User: The target is a DUF1330 domain-containing protein from Nocardia, and the binder is a 73-residue minibinder. Here are the two starting sequences.
Target: MIDTSKPLRGGRSYGMAAYVVVEAEVHDEQVGLAYWKLAEPSIRQYGGRYLVAAVPEVLEGDWPGRVVVLEFPDLDQVRAWYDSPEYRAAREIRKSGVTVRLVFAEGM
Starting binder: NKERKERLEKLFSQAMELLEEMLKEAREEGGEDEDENLYEALRAVIRFVDFVLPEDEAREMVKMIEEKVKKLQ

The predicted pose of the binder on its target:
Amino acid sequence: MIDTSKPLRGGRSYGMAAYVVVEAEVHDEQVGLAYWKLAEPSIRQYGGRYLVAAVPEVLEGDWPGRVVVLEFPDLDQVRAWYDSPEYRAAREIRKSGVTVRLVFAEGM
Amino acid sequence: NKERKERLEKLFSQAMELLEEMLKEAREEGGEDEDENLYEALRAVIRFVDFVLPEDEAREMVKMIEEKVKKLQ
């Protein structure tokens, strides 16, 4: 059992952080670069940060691409980011060379 | 082959350009710790290289970038 005698200061809902999990395959490296150059700053602009960006060790099932895990302050920020003009530009660019499976959910 | 070499050389140049752009941005945002600026920029560029390249080529390119950065310091 996690020690609950030391609650987090501020009383914020820290278990309410939101996470984005991405499986990404880069088919065209130049498209990947163009996508990265737009996507990465958009994440920071909306309060996100990278927790994982790696070639995964696949234990079960299919995961042909990279794994990226992002953390945002809450679901509202994830939604704002995903539909932002900045990330929409990245989403358009990636269509020609990067395949993604992208989900988000609230953390515990 | 020649096409693979040209491809990787182009991407290496683009990665180094990205590094320089990130260092410039860090200074403009008031970052005065150049060692910290370089560390964060290098981490971001490595994430980019790992994202776009197959694992073996990414590993090789990261080594090239790290060696180049050491010579610039």
What does the target offer at this site?

Model: Mostly a greasy patch with charges close by. The target's A24, V26, L33, Y35, W36, A53 and V68 supply nonpolar or aromatic surface, while E29 and E40 are acidic and K37, R44 and R66 are basic. The starting binder meets it mainly with its first two helices: F48 and F51 pack on W36, R7 pairs with E29, R47 pairs with E40, and Q14 hydrogen-bonds to Q30. The structures and the binding effects below all come from computer prediction, so they are presumably sensible guesses, not laboratory results.

User: Take the first design, D50Y. What does D50 do beforehand?

Model: D50 sits on the binder's helix 2, where its backbone hydrogen-bonds to the target's R66. The mutation comes out ahead in the prediction, so Y50 joins the parent sequence. The backbone bond is still there afterwards, and the listed contacts don't show where the gain comes from.

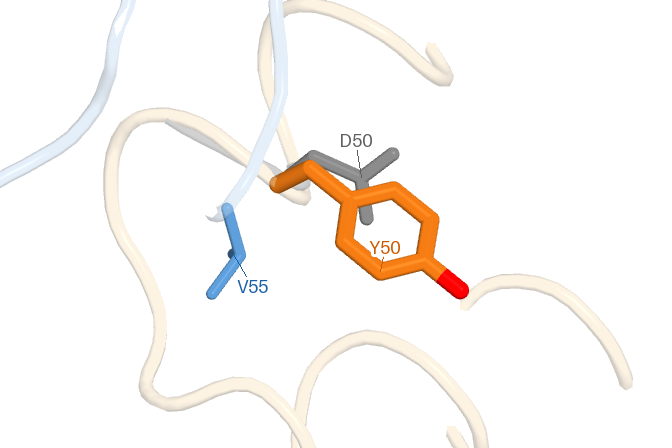
D50Y on the binder near the target's V55, with the old side chain in gray, the new one in orange and the target's residue in blue. Dashes in these pictures mark polar contacts in a single prediction; the discussion ignores those that don't recur across predictions.

User: The next design pairs E25S on helix 1 with A44G on helix 2. What do those residues touch in the parent sequence?

Model: E25 only grazes the target's R44, and A44 rests against W36. Together the mutations are predicted to boost binding, and both are kept. S25 still just grazes R44, and G44 has less contact with W36. Elsewhere, the binder's E21 gains a salt bridge with K37, while R47 loses its own with E40. That new charge pair may help, but the design can't say which mutation matters.

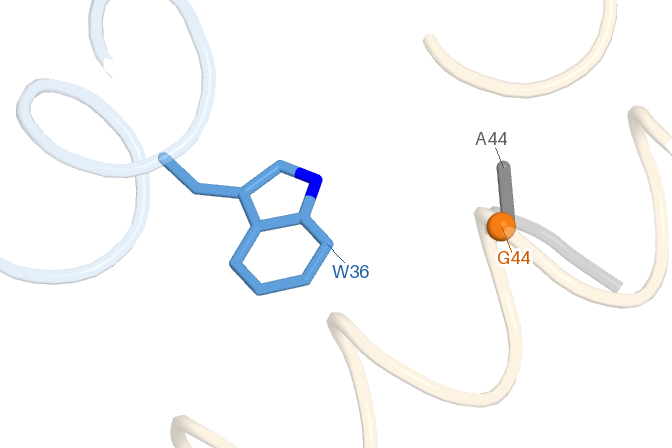
A44G on the binder beside the target's W36.

User: What about L53Y, in the loop after helix 2?

Model: L53 packs on the target's E29, and its backbone hydrogen-bonds to R66. With tyrosine there, the design underperforms in silico, and L53 stays. Y53 keeps both contacts. V52 newly packs on E29, and Q14 loses its hydrogen bond to Q30. These small shifts don't clearly explain the drop.

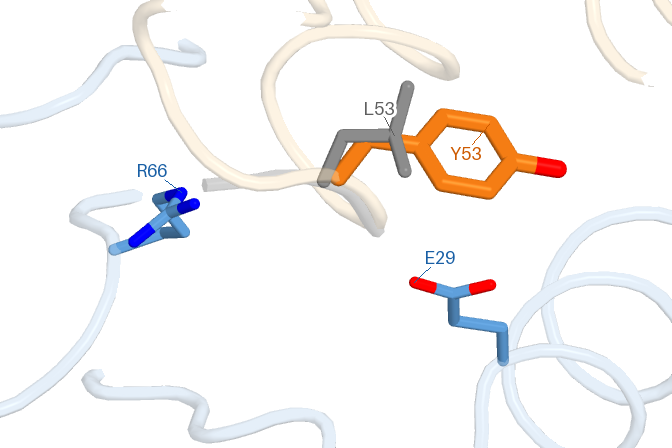
L53Y on the binder, near E29 and R66 of the target.

User: Now F51I together with L53M. What is F51 doing?

Model: It is a busy residue on helix 2, packing on the target's A24, V26, Y35, W36 and V68; L53 makes the contacts just described. Predicted affinity is lower for the pair, so neither mutation is carried forward. I51 reaches only A53, and M53 keeps the backbone bond to R66 but loses E29, although L11 now packs there. Isoleucine is smaller than phenylalanine and has no ring, which probably leaves the greasy patch less well covered, but L53M may share the blame.

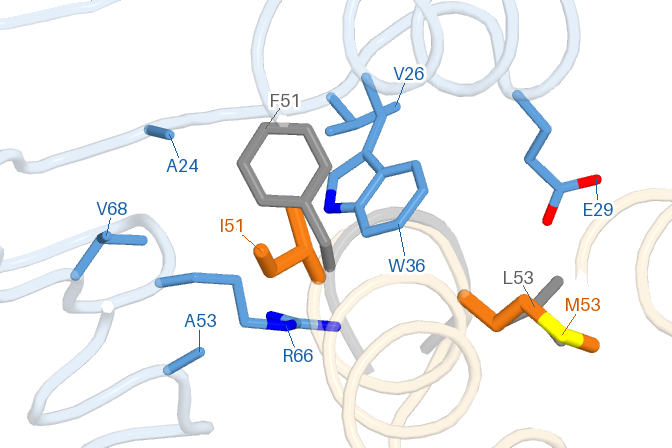
F51I and L53M on the binder, with the target's A24, V26, E29, W36, A53, R66 and V68.

User: And if F51 becomes glutamate, F51E?

Model: The same five target residues lose their phenylalanine. This design comes out far behind in the prediction and is dropped. The model can't place the binder on the target with any confidence, so there are no new contacts to read. A negative charge facing mostly nonpolar surface is a likely reason.

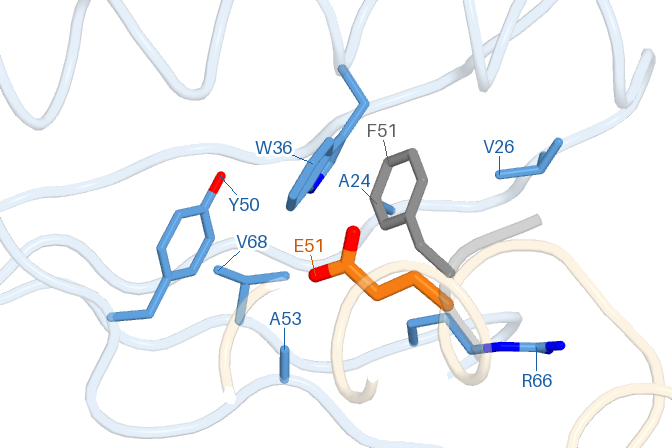
F51E on the binder, with A24, V26, W36, Y50, A53, R66 and V68 of the target.

User: The next design is F48G, also on helix 2. What does it remove?

Model: An aromatic ring that packs on the target's L33 and W36. Even so, the mutation outperforms the parent sequence in silico, and G48 is kept. Glycine hardly meets those two residues, but L11 on helix 1 now packs on E29, Q30 and L33. There are losses too: Q14's hydrogen bond to Q30, and R47's packing on Y50 and A53. Perhaps removing the bulk lets neighboring side chains settle better.

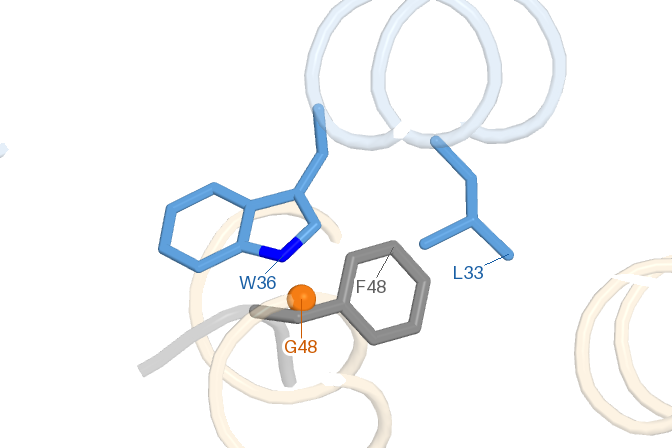
F48G on the binder, next to the target's L33 and W36.

User: Since L11 is now in contact, consider L11W with A26L, both on helix 1.

Model: L11 packs on the target's E29, Q30 and L33, while A26 has no steady contact. The pair is predicted to diminish binding strongly, and the parent sequence stands. W11 does gain a hydrogen bond to E29 and still packs on E29 and L33, and L26 packs on R44. Meanwhile L18 moves from L33 to W36, and M22 also packs on W36. The extra bulk may disturb a fit that already works, though the two mutations can't be told apart.

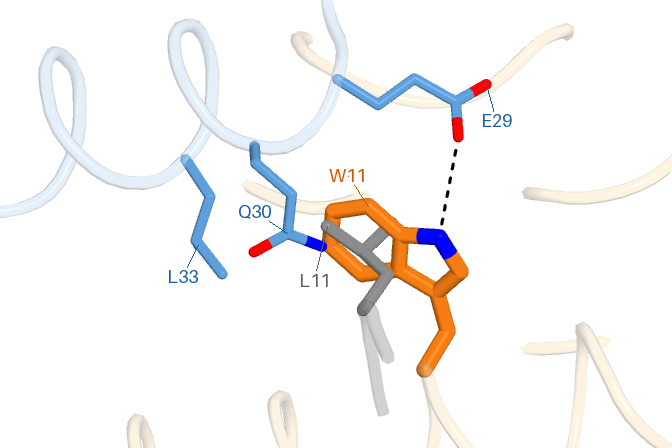
L11W on the binder, with E29, Q30 and L33 of the target.

User: Next come four at once: A15F, M22F and K24E on helix 1, and V62A on helix 3. What do the old residues touch?

Model: A15 just brushes the target's L33, M22 packs on E40, and K24 and V62 have no steady contact. The predicted affinity is higher for this design, and all four mutations enter the parent sequence. F15 packs on L33, and F22 spreads over W36, K37, E40 and P41. Q14 regains its hydrogen bond to Q30, and R47 its packing on Y50 and A53, while L11 gives up its three contacts. The two added rings plausibly help on this surface, but nothing separates them from K24E and V62A, which still touch nothing steadily.

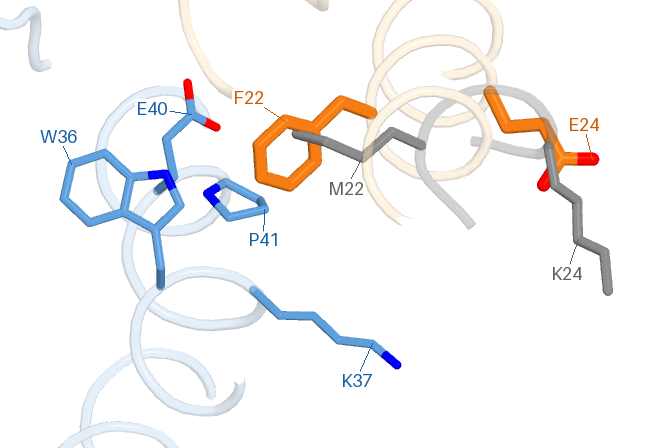
M22F and K24E on the binder, near the target's W36, K37, E40 and P41.

User: E21 forms that salt bridge with K37. What does E21Y do?

Model: It leaves predicted binding about level with the parent sequence, so E21 stays. Y21 trades the salt bridge for packing on K37. A ring lying against the lysine may roughly make up for the lost charge pair.

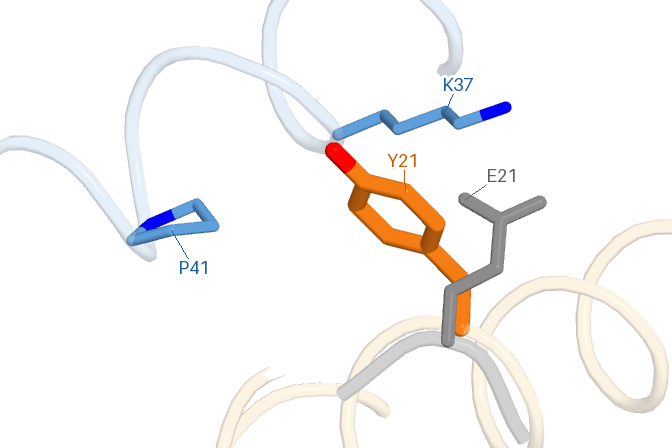
E21Y on the binder, beside K37 and P41 of the target.

User: Position 50 comes up again with Y50E. What is Y50 contributing?

Model: Its backbone hydrogen bond to the target's R66. The design neither gains nor loses noticeably in the prediction, and Y50 is retained. E50 keeps that bond, which would fit a contact that doesn't depend on the side chain. Elsewhere, F22 no longer packs on W36, and the binder's E29 loses a salt bridge with the target's R44.

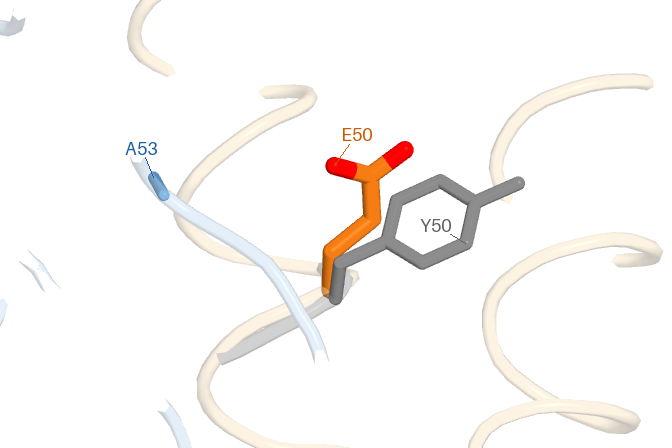
Y50E on the binder, near the target's A53.

User: And F51A, in this newer parent sequence?

Model: F51 now packs on the target's A24, V26, Y35, W36, R66 and V68. Cut back to alanine, the design comes out behind in the prediction, and F51 remains. A51 touches only W36. Alanine is nonpolar but small, so lost coverage is the likely reason.

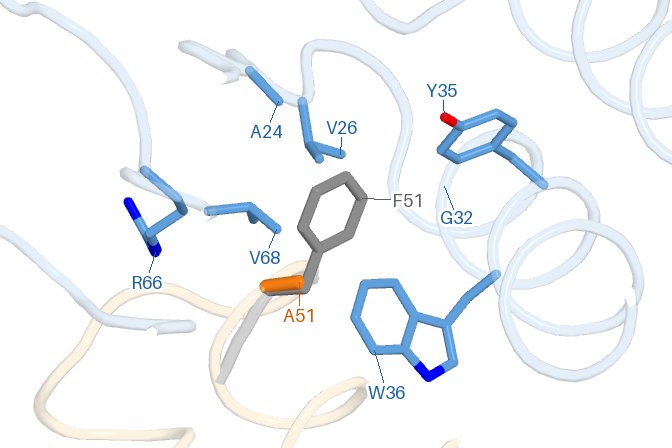
F51A on the binder, with A24, V26, G32, Y35, W36, R66 and V68 of the target.

User: What if the replacement is long and positively charged: F51R?

Model: It gives up the same six contacts as a starting point, and it is predicted to diminish binding severely. F51 holds its place. R51 packs on W36 and V68 and hydrogen-bonds to the target's Y50, while R7 adds packing on E29. Size alone evidently isn't enough here; a charge probably sits poorly on this greasy surface.

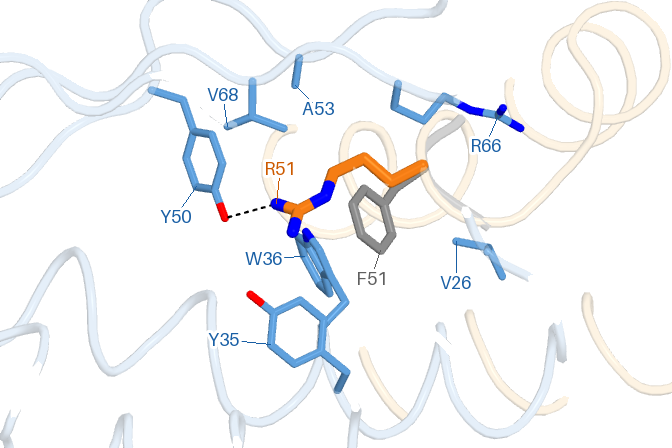
F51R on the binder, among the target's V26, Y35, W36, Y50, A53, R66 and V68.

User: G48F would restore the original side chain at 48. What does G48 touch now?

Model: Only the edge of the target's W36. In this parent sequence, phenylalanine underperforms in silico by a wide margin, so G48 stays. F48 packs on L33, W36 and K37, but F22 loses W36, E40 and P41. The two rings may be competing for the same space.

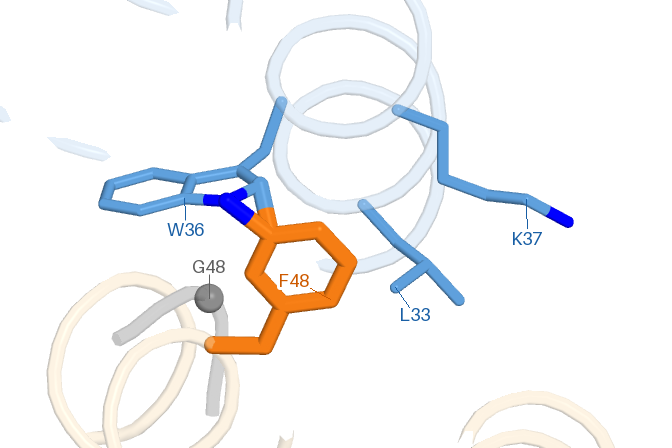
G48F on the binder, next to L33, W36 and K37 of the target.

User: And G48K, which could reach an acidic residue?

Model: It does reach one, yet predicted affinity is much lower, and G48 is kept again. K48 packs on the target's L33 and W36 and forms a salt bridge with E40. L11 also packs on E29, and V52 on L33. In exchange, E21 loses its salt bridge with K37, and F22 loses W36 and E40. As with phenylalanine, bulk at 48 seems to cost more than its own contacts return.

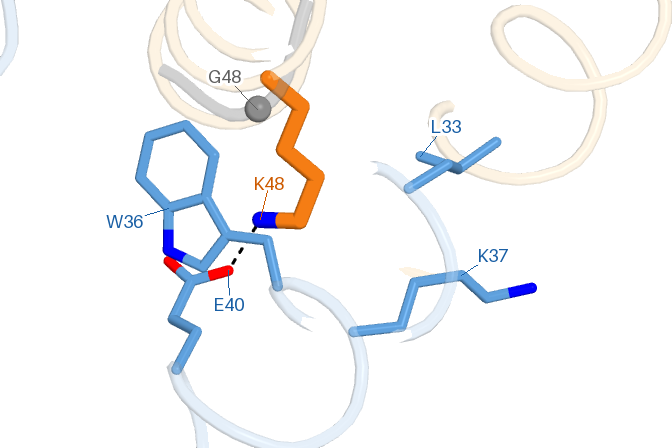
G48K on the binder, near the target's L33, W36, K37 and E40.

User: Next is Q14T on helix 1 with R47I on helix 2.

Model: Q14 hydrogen-bonds to the target's Q30 and packs on L33; R47 packs on W36, Y50 and A53. The pair falls behind the parent sequence in the prediction, and both old residues stay. T14 has no steady contact, whereas I47 packs on the same three residues as R47. R43 gains a hydrogen bond to the backbone of Y50, and V52 packs on L33. The shorter threonine losing Q30 is a plausible cause, but R47I isn't cleared.

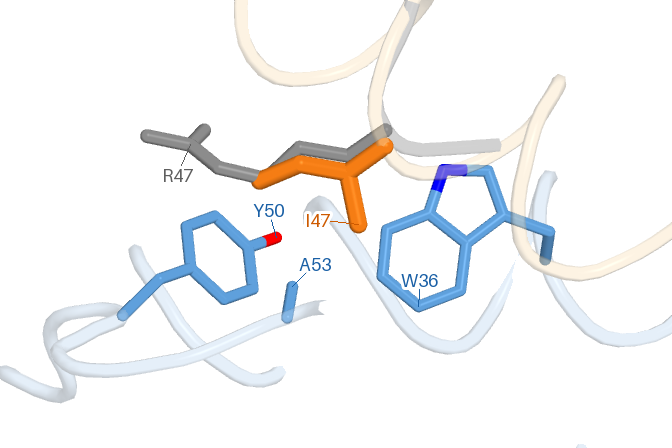
R47I on the binder, with W36, Y50 and A53 of the target.

User: And P54D, in the loop?

Model: P54 lightly touches the target's E29 and R66. The mutation makes almost no difference to predicted binding, and P54 stays. D54 only skims R66, and E21 adds packing on K37. With so little contact at stake, a small effect is unsurprising.

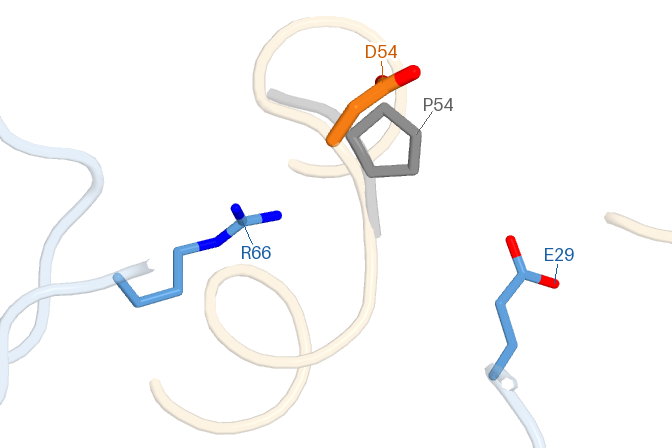
P54D on the binder, beside the target's E29 and R66.

User: Which design is the overall best, then?

Model: The parent sequence carrying D50Y, E25S, A44G, F48G, A15F, M22F, K24E and V62A. It is predicted to bind far better than the starting binder.
Final binder: NKERKERLEKLFSQFMELLEEFLESAREEGGEDEDENLYEALRGVIRGVYFVLPEDEAREMAKMIEEKVKKLQ

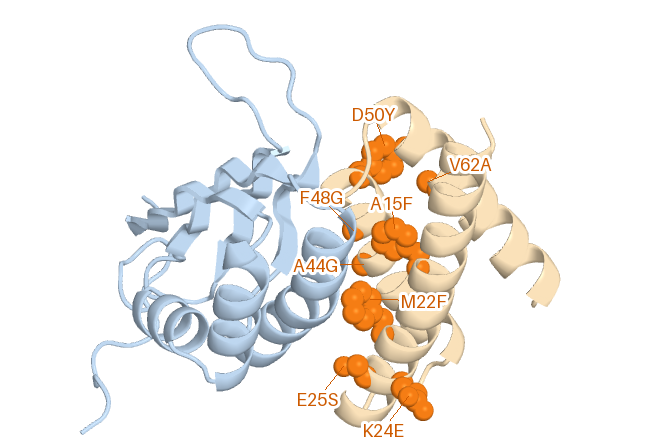
The whole final complex, with the target in pale blue, the binder in pale orange, and the side chains that differ from the start as orange spheres.

User: So what does this target want from a binder?

Model: Above all, the predictions favor a large aromatic at binder position 51, over the target's A24, V26, Y35, W36 and V68. Alanine falls short there, isoleucine does too in a paired design, and charged residues do worst. Position 48 favors glycine: both phenylalanine and lysine make more contacts of their own, yet cost F22 some of its.

Phenylalanines at 15 and 22 look useful against L33 and W36, though they arrive with other mutations. Leucine is the better-supported choice at 53, and probably at 11, where tryptophan is tried only alongside A26L. Q14 and R47 are worth keeping, with the doubt that they are changed only together.

Charge belongs where it finds a partner: R7 with the target's E29, E21 with K37, and the binder's E29 with R44. Position 21 also accepts tyrosine, 50 accepts tyrosine or glutamate while its backbone holds R66, and 54 tolerates aspartate. What to avoid is charge at 51, bulk at 48, and judging a mutation by its own new contacts without checking what its neighbors lose.